Minibinder mutations against a YCII-related protein

The target is a bacterial YCII-related domain-containing protein, with this sequence: MKKYVVILSGKKKNTLTEKLLIDHVKHLKEINKKGQLFICGPLVDSDKTIKIINANSMEEALKIVNADPFTINSYYPDVEVLALEEANEENEYLLKG

The starting design is a helical minibinder of 68 residues: SDELDRLLRQLREIKGRLSPGDRRGWRYTRRAVIEAKRTGEEVDSVATEARVFLKFAREAIAAAEAAQ

In silico complex, binder last:
């Protein structure tokens, strides 16, 4: 699996309902149980939120993203999905061949 | 704003009963309510977030106390 950075923006301010928030959290719990959620959270001092998901392809990543109630209901209408190449200690931050 | 004041009181009342893992969500939620109160922006959405946080936090507290 590879990681995909998902940035949600353009929040429809002051339209959040309890049902929408609970359904979003349920979605996050479901994908987490499948090993598809690495990390997520609102970005400080911004109306944006980020999640990093594990998926086998961009197609699968988009399927996961498009199942999010926040996306289905256009609560964050602007969605970016970007493939991430991991740089970490094991690969010497991509210097190890 | 009366709802935001009530939510701040409710958040304070549960603080000491939260697990360490729930305290980050508590701080984030409290900060959001204070900011909405100060600016008047996103009041209804922030109240929604706080109400949902309190619902789940109370359930977690009850479950933890029942297990003791």
């Amino acid at each position: 699996m590879k990681k995909y950075v998902v940035i949600l923006s353009g929040k429809k301010k002051n339209t959040l309902t309890e049902k929408l928030l609970i359904d979003h959290v349920k979605h996050l719990k479901e994908i987490n149980k499948k090993g598809q959620l690495f990390i997520c959270g609102p970005l400080v001092d911004s109306d944006k939120t980020i999640k990093i998901i594990n998926a086998n392809s961009m197609e699968e990543a988009l399927k996961i993203v498009n199942a999010d109630p926040f996306t289905i209901n256009s609560y964050y209408p602007d969605v970016e999905v970007l493939a991430l190449e991991e740089a970490n200690e094991e690969n010497e931050y991509l210097l190890k061949g | 704003s009366d709802e935001l004041d009530r939510l701040l009181r409710q958040l304070r009342e549960i603080k000491g009963r939260l697990s360490p893992g729930d305290r980050r969500g508590w701080r984030y939620t409290r900060r959001a309510v204070i900011e909405a109160k100060r600016t008047g922006e996103e009041v209804d959405s922030v109240a929604t977030e706080a109400r949902v946080f309190l619902k789940f936090a109370r359930e977690a507290i009850a479950a933890a106390e029942a297990a003791q």

The site on the target consists of a loop from Lys11 to Thr17, a helix face bearing Glu18, Leu21, Ile22 and Val25, and nearby Pro42 and Tyr75. The binder meets it mainly through helix 3 and the preceding loop. All structures and binding changes here are computed, and none has been checked by measurement. Mutations are always in the binder, and each mutant is built from and compared with the best design so far, called the reference.

With Glu42→Arg and Glu49→Lys in place, the target is predicted to be engaged far worse than by the reference. Binder Glu42 forms a salt bridge with target Lys11, while binder Glu49 rests against target Leu16 and Leu21. The mutant has no reliable pose, possibly because the lysine-rich target loop repels the added positive charge.

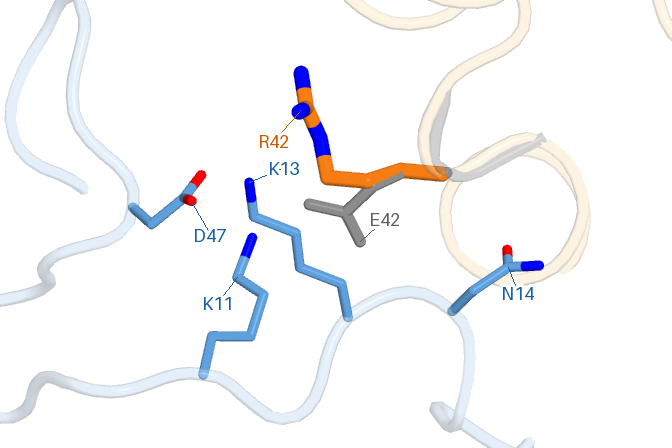
Glu42→Arg is overlaid on the reference pose, with the old side chain gray, the new one orange, and target Lys11, Lys13, Asn14 and Asp47 blue. Throughout, dashed lines are the polar contacts of just the one model drawn; the text follows the consensus of the predictions, so the two can differ.

Tyr28→Gln, Asp44→Ile and Glu49→Arg probably bring a large loss in affinity, going by the prediction. In the reference, binder Tyr28 lies against target Pro42, and binder Asp44 against target Asn14. Losing the ring-on-proline contact may matter, but the mutant cannot be placed well enough to tell.

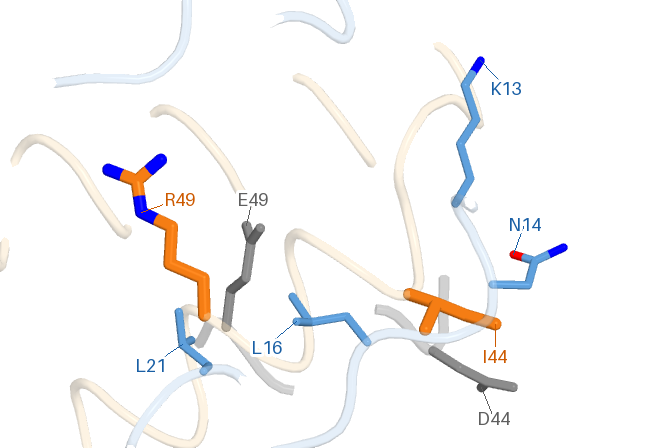
Asp44→Ile and Glu49→Arg are shown with target Lys13, Asn14, Leu16 and Leu21.

For the mutant with Ser45→Ala and Glu49→Asp, predicted affinity falls steeply. Binder Ser45 hydrogen-bonds to the target backbone from Asn14 to Leu16. No dependable complex emerges, but alanine lacks serine's hydroxyl, and the shorter aspartate may not reach the target leucines.

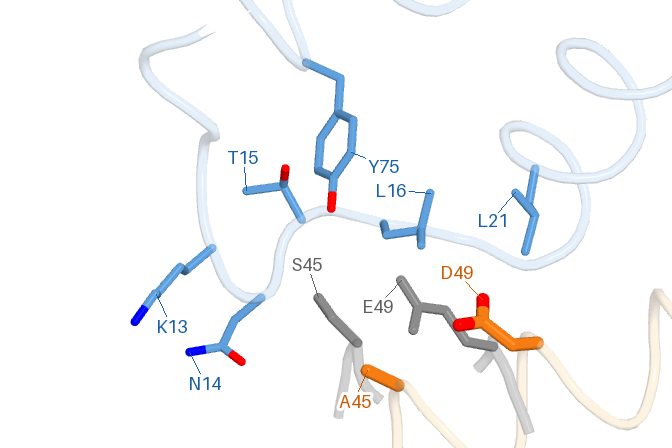
Ser45→Ala and Glu49→Asp appear with target Lys13 to Leu16, Leu21 and Tyr75.

Tyr28→Phe, Asp44→Thr and Val52→Tyr are expected to strongly disfavor complex formation. Binder Val52 nestles among Glu18, Leu21 and Ile22 of the target helix. Tyrosine may be too bulky there, although the mutant's position is uncertain.

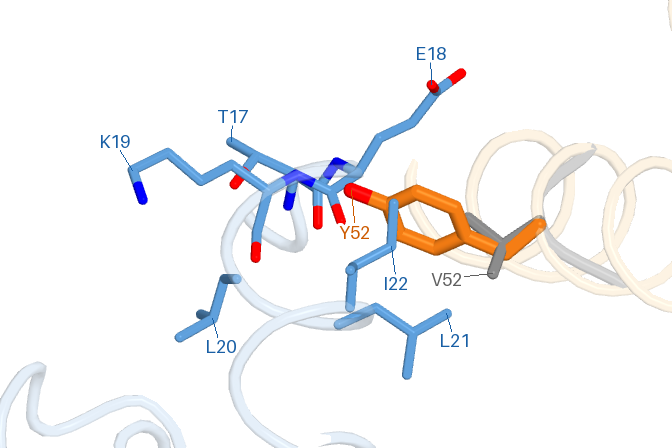
Val52→Tyr is overlaid on the reference pose beside target Thr17 to Ile22.

The model suggests that Glu42→Arg and Glu49→Tyr leave affinity much lower than before. Arginine again removes the acid that pairs with target Lys11, and a large ring replaces the side chain facing the target leucines. With no trustworthy pose, either could be responsible.

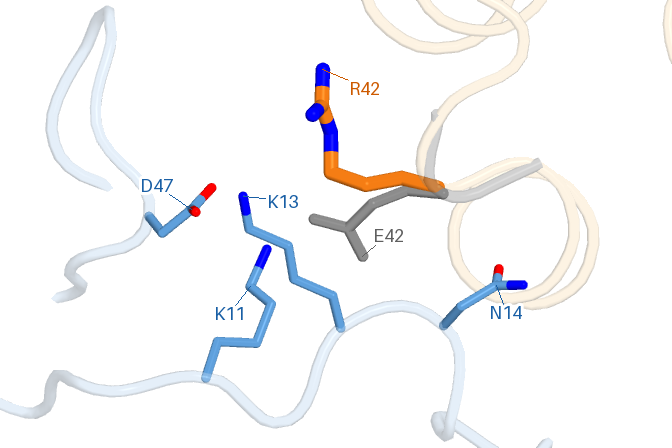
Glu42→Arg is set on the reference pose near target Lys11, Lys13, Asn14 and Asp47.

Carrying Glu42→Leu and Thr48→Glu, the modelled complex appears far less stable. Binder Thr48 lies along target Leu16, Thr17 and Glu18, so a glutamate there could meet a like charge. Leucine also cannot keep the salt bridge to target Lys11. The new contacts are unresolved.

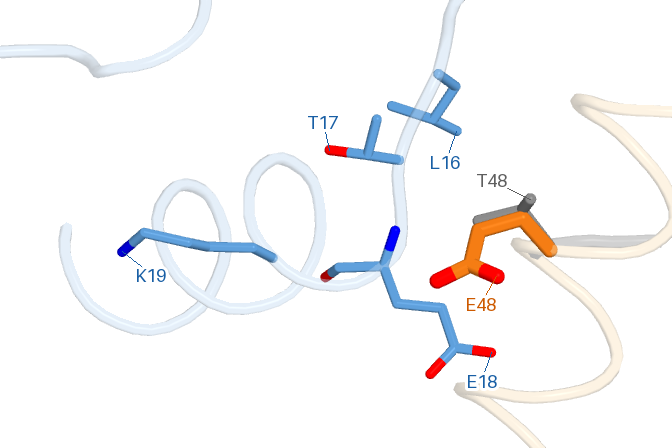
Thr48→Glu is overlaid on the reference pose beside target Leu16 to Lys19.

With Tyr28→Phe, Ser45→Leu and Val52→Tyr in place, predicted engagement of the target is far worse. The binder finds no convincing position. Leucine puts a nonpolar group where serine bonds to the target backbone, and tyrosine may again crowd the target helix.

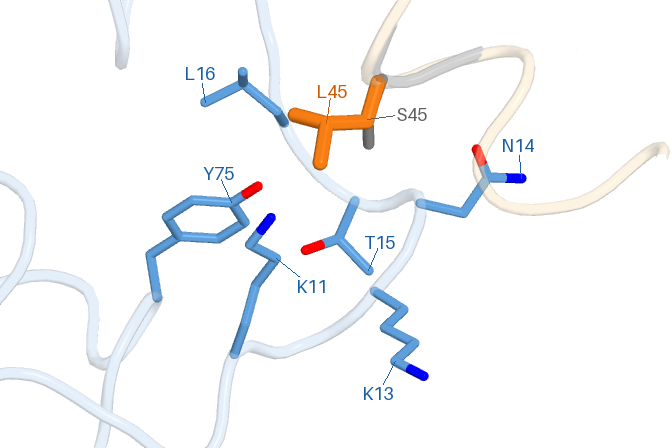
Ser45→Leu is set on the reference pose near target Asn14, Thr15, Leu16 and Tyr75.

The prediction for Asp44→Ala and Thr48→Val is a probable gain in affinity. Binder Ala44 keeps the packing and backbone hydrogen bond with target Asn14, so neither needs the acid. Binder Val48 gives up threonine's hydrogen bond but still lies along target Leu16 to Glu18, where a nonpolar group of similar shape may fit better. Binder Ser45 trades its bonds to the backbone of target Thr15 and Leu16 for packing against that leucine. This mutant becomes the reference.

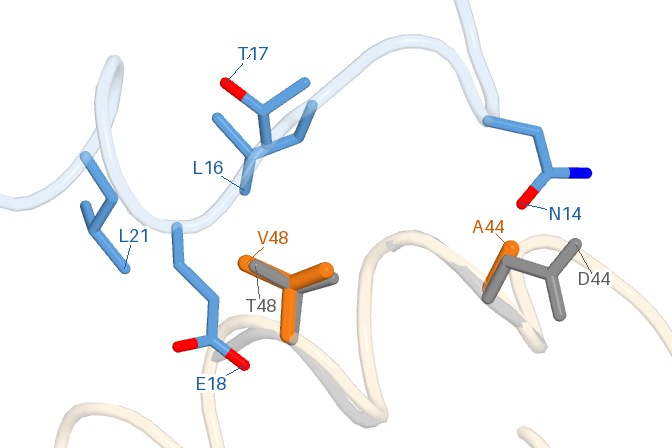
Thr48→Val and Asp44→Ala are shown with target Asn14, Leu16 to Glu18, and Leu21.

For the mutant with Val43→Met, Ser45→Gln and Glu49→Asp, computed affinity falls sharply. Binder Gln45 gains a hydrogen bond to target Tyr75, and binder Phe56 reaches target Val25 and Lys29. However, binder positions 42, 43 and 45 all let go of target Asn14, the salt bridge to target Lys11 breaks, and the new aspartate only grazes the leucines. Losing the loop seems to outweigh the gains.

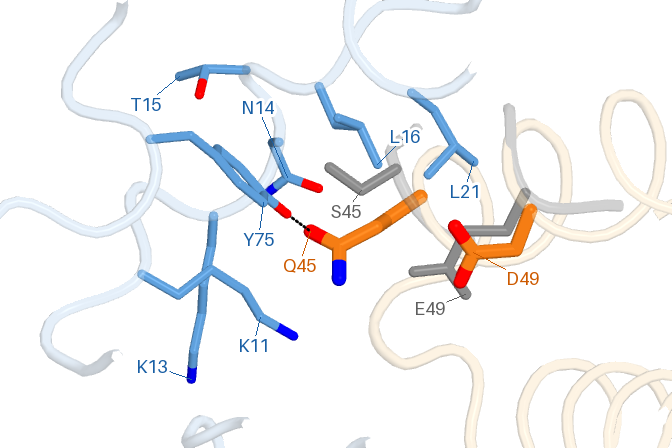
Ser45→Gln and Glu49→Asp appear with target Lys11, Asn14, Leu16, Leu21 and Tyr75.

Asp22→Leu and Ser45→Asp likely favor complex formation, as modelled. Binder Asp45 hydrogen-bonds to the backbone of target Asn14, Thr15 and Leu16, and also to target Tyr75. A carboxylate suits backbone amides and a tyrosine hydroxyl, which may offset the contacts that binder Glu42 and Glu49 lose with target Asn14 and Leu16, respectively. Binder Leu22 makes no lasting contact, though an indirect contribution is possible. Both mutations are carried forward.

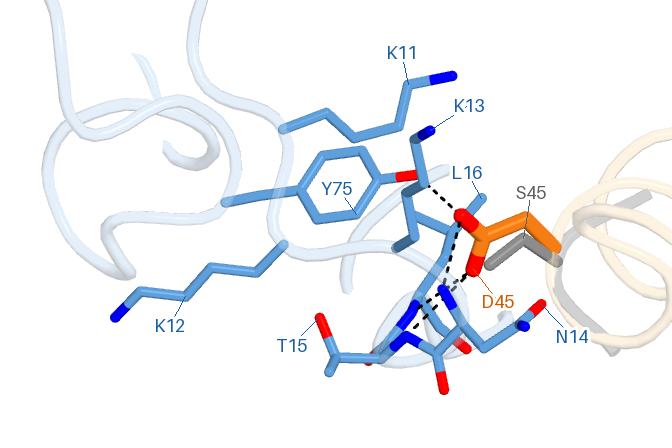
Ser45→Asp is shown with target Lys11 to Leu16 and Tyr75.

The model suggests that Ala44→Leu, Asp45→Pro and Arg51→Lys leave affinity far lower. Proline has neither the carboxylate nor the backbone NH that aspartate offers the target loop. Lysine keeps the charge of binder Arg51 but may reach target Glu18 less easily. There is no reliable pose against which to check either idea.

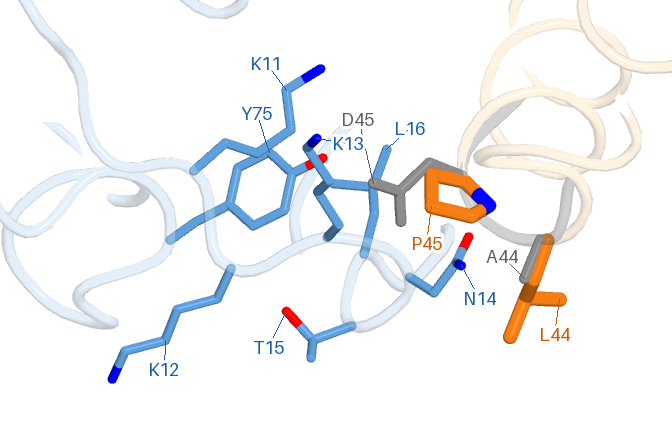
Asp45→Pro and Ala44→Leu are overlaid on the reference pose near target Lys11 to Leu16 and Tyr75.

Carrying Tyr28→Arg, Arg31→Trp and Glu42→His, the predicted complex appears less stable than the reference. Binder His42 still touches target Lys13 but lacks glutamate's salt bridges to it and to target Lys11. Binder Arg28 only brushes target Pro42, and position 31 makes no steady contact before or after. Binder Phe56 leaves target Ile22, and a new salt bridge from binder Lys55 to target Glu18 apparently does not compensate.

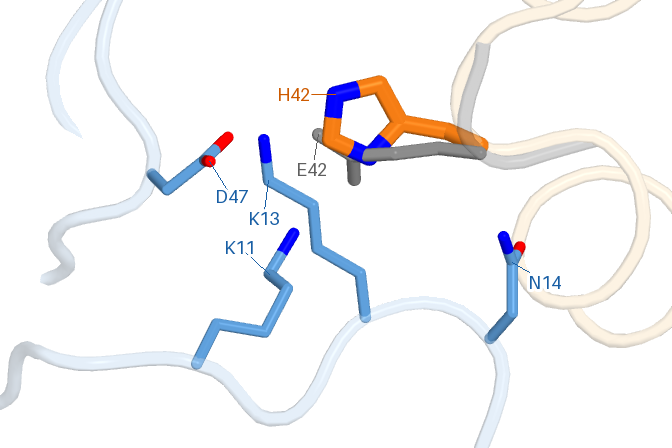
Glu42→His appears with target Lys11, Lys13, Asn14 and Asp47.

With Arg31→His, Asp45→Leu and Val48→Arg in place, the target is expected to be engaged much less well. Leucine cannot reproduce aspartate's side-chain hydrogen bonds, and arginine is long and charged for valine's place beside target Leu16. The mutant's placement remains uncertain.

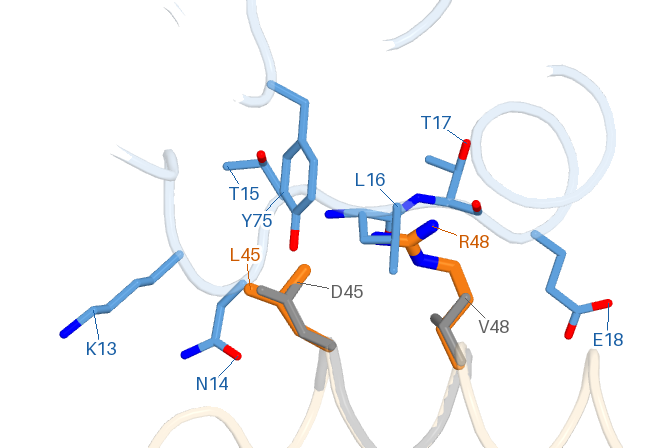
Asp45→Leu and Val48→Arg are set on the reference pose near target Lys13 to Glu18 and Tyr75.

Lys15→Arg, Trp26→Glu and Lys55→Leu probably bring a gain in affinity, by the model's estimate. Binder positions 15 and 26 have no persistent target contact, and position 55 only skims target Ile22 with either side chain. Binder Phe56 now also rests on target Val25, but the contacts do not show which mutation helps. All three enter the reference.

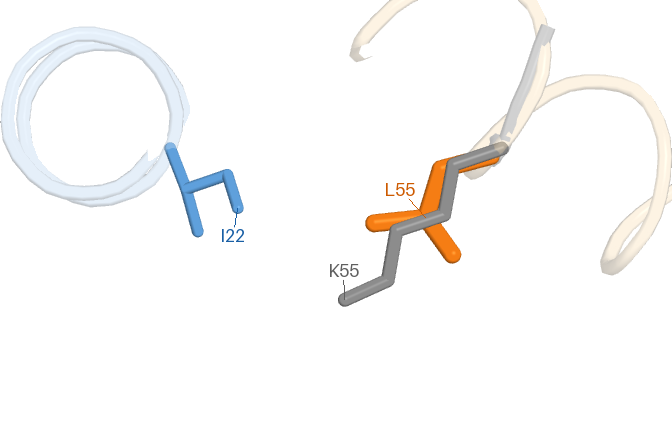
Lys55→Leu is shown with target Ile22.

For the mutant with Ala44→Leu and Arg51→Tyr, predicted affinity drops far below the reference. Tyrosine cannot replace the salt bridge to target Glu18, and leucine adds bulk beside target Asn14. No clear binding mode is found.

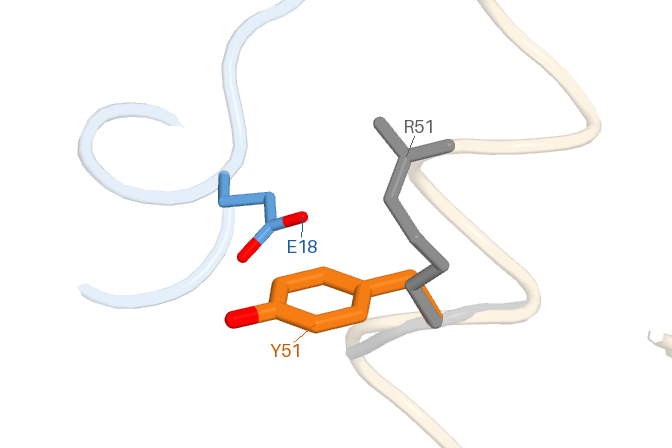
Arg51→Tyr is overlaid on the reference pose beside target Glu18.

Glu49→Asp and Arg51→Met are predicted to heavily disfavor complex formation. Methionine is long like arginine but offers target Glu18 no charge, while aspartate may fall short of target Leu21. The pose is too uncertain to say more.

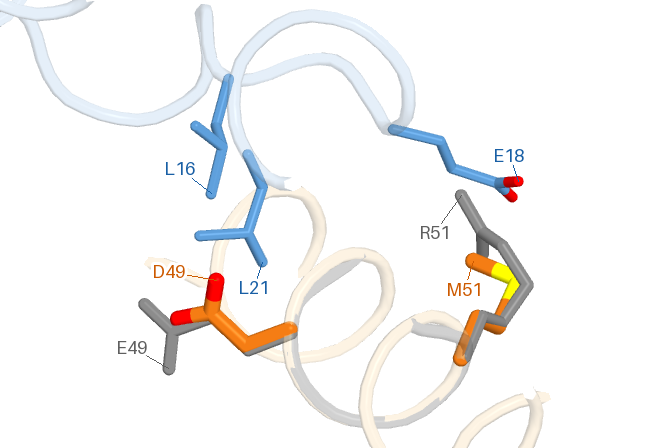
Glu49→Asp and Arg51→Met are set on the reference pose near target Leu16, Glu18 and Leu21.

The model suggests that Ala44→Asp and Asp45→Ser leave affinity much lower than before. Both restore starting residues, yet the binder now lacks a dependable pose. An acid at position 44 apparently cannot stand in for the one at 45 that bonds to the target loop and Tyr75, though the contacts do not fully explain so large a loss.

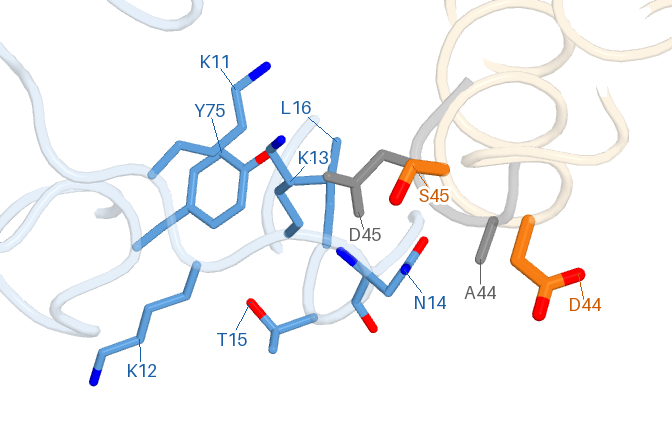
Asp45→Ser and Ala44→Asp appear with target Lys11 to Leu16 and Tyr75.

Carrying Tyr28→Leu and Val52→Tyr, the computed complex appears far less stable. The binder loses its ring beside target Pro42 and gains one where valine fits against target Leu21 and Ile22. Crowding is plausible, but the new contacts cannot be established.

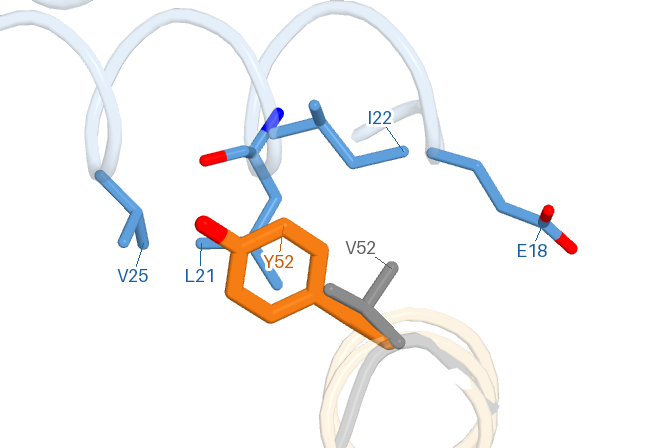
Val52→Tyr is overlaid on the reference pose near target Glu18, Leu21, Ile22 and Val25.

With Val52→Tyr and Phe56→Leu in place, predicted engagement is far worse than for the reference. Binder Tyr52 keeps target Leu21 and Ile22 but exchanges target Glu18 for Val25, while binder Leu56 loses phenylalanine's hold on the helix. Binder Val48 leaves target Thr17, and binder Glu49 shifts from target Leu21 to Leu16. Tyrosine can therefore fit, but perhaps only by disturbing its neighbors.

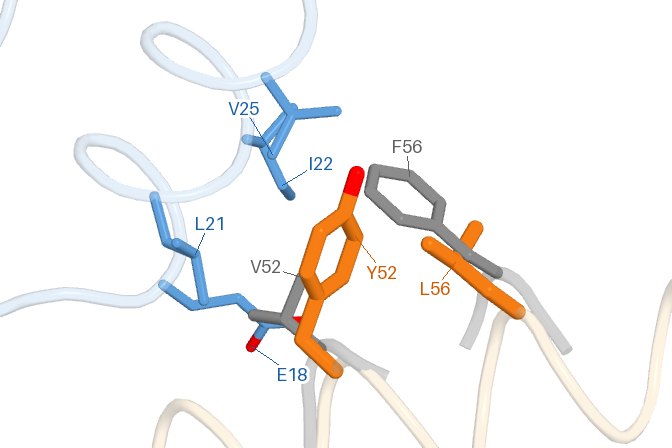
Val52→Tyr and Phe56→Leu are shown with target Glu18, Leu21, Ile22 and Val25.

The best design combines Lys15→Arg, Asp22→Leu, Trp26→Glu, Asp44→Ala, Ser45→Asp, Thr48→Val and Lys55→Leu. It is predicted to bind far better than the starting design, with a confidently modelled interface. Its sequence is: SDELDRLLRQLREIRGRLSPGLRRGERYTRRAVIEAKRTGEEVADVAVEARVFLLFAREAIAAAEAAQ

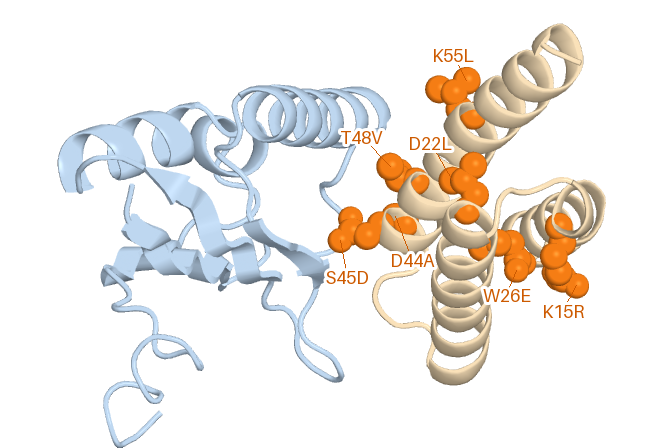
The final complex shows the target in pale blue and the binder in pale orange, with side chains changed from the start as orange spheres.

The predictions favor a binder that holds the target loop with polar groups and the target helix with mostly nonpolar ones. At the loop, they favor binder Glu42 opposite target Lys11 and Lys13, backbone hydrogen bonds from binder positions 43 to 45 to target Asn14, a small residue at 44, and an aspartate at 45 that reaches both the target backbone and Tyr75. Further along, they favor compact valines at binder positions 48 and 52, binder Glu49 against target Leu21, and binder Arg51 paired with target Glu18. Aromatic rings complete the interface, with binder Phe56 on target Ile22 and Val25, and binder Tyr28 on target Pro42.

They disfavor removing the acid at binder position 42, replacing Glu49 or Arg51, and placing bulky residues at 44, leucine or proline at 45, long charged residues at 48, or tyrosine at 52. Every mutant combines mutations, so each of these preferences is an inference about a position that is never changed alone.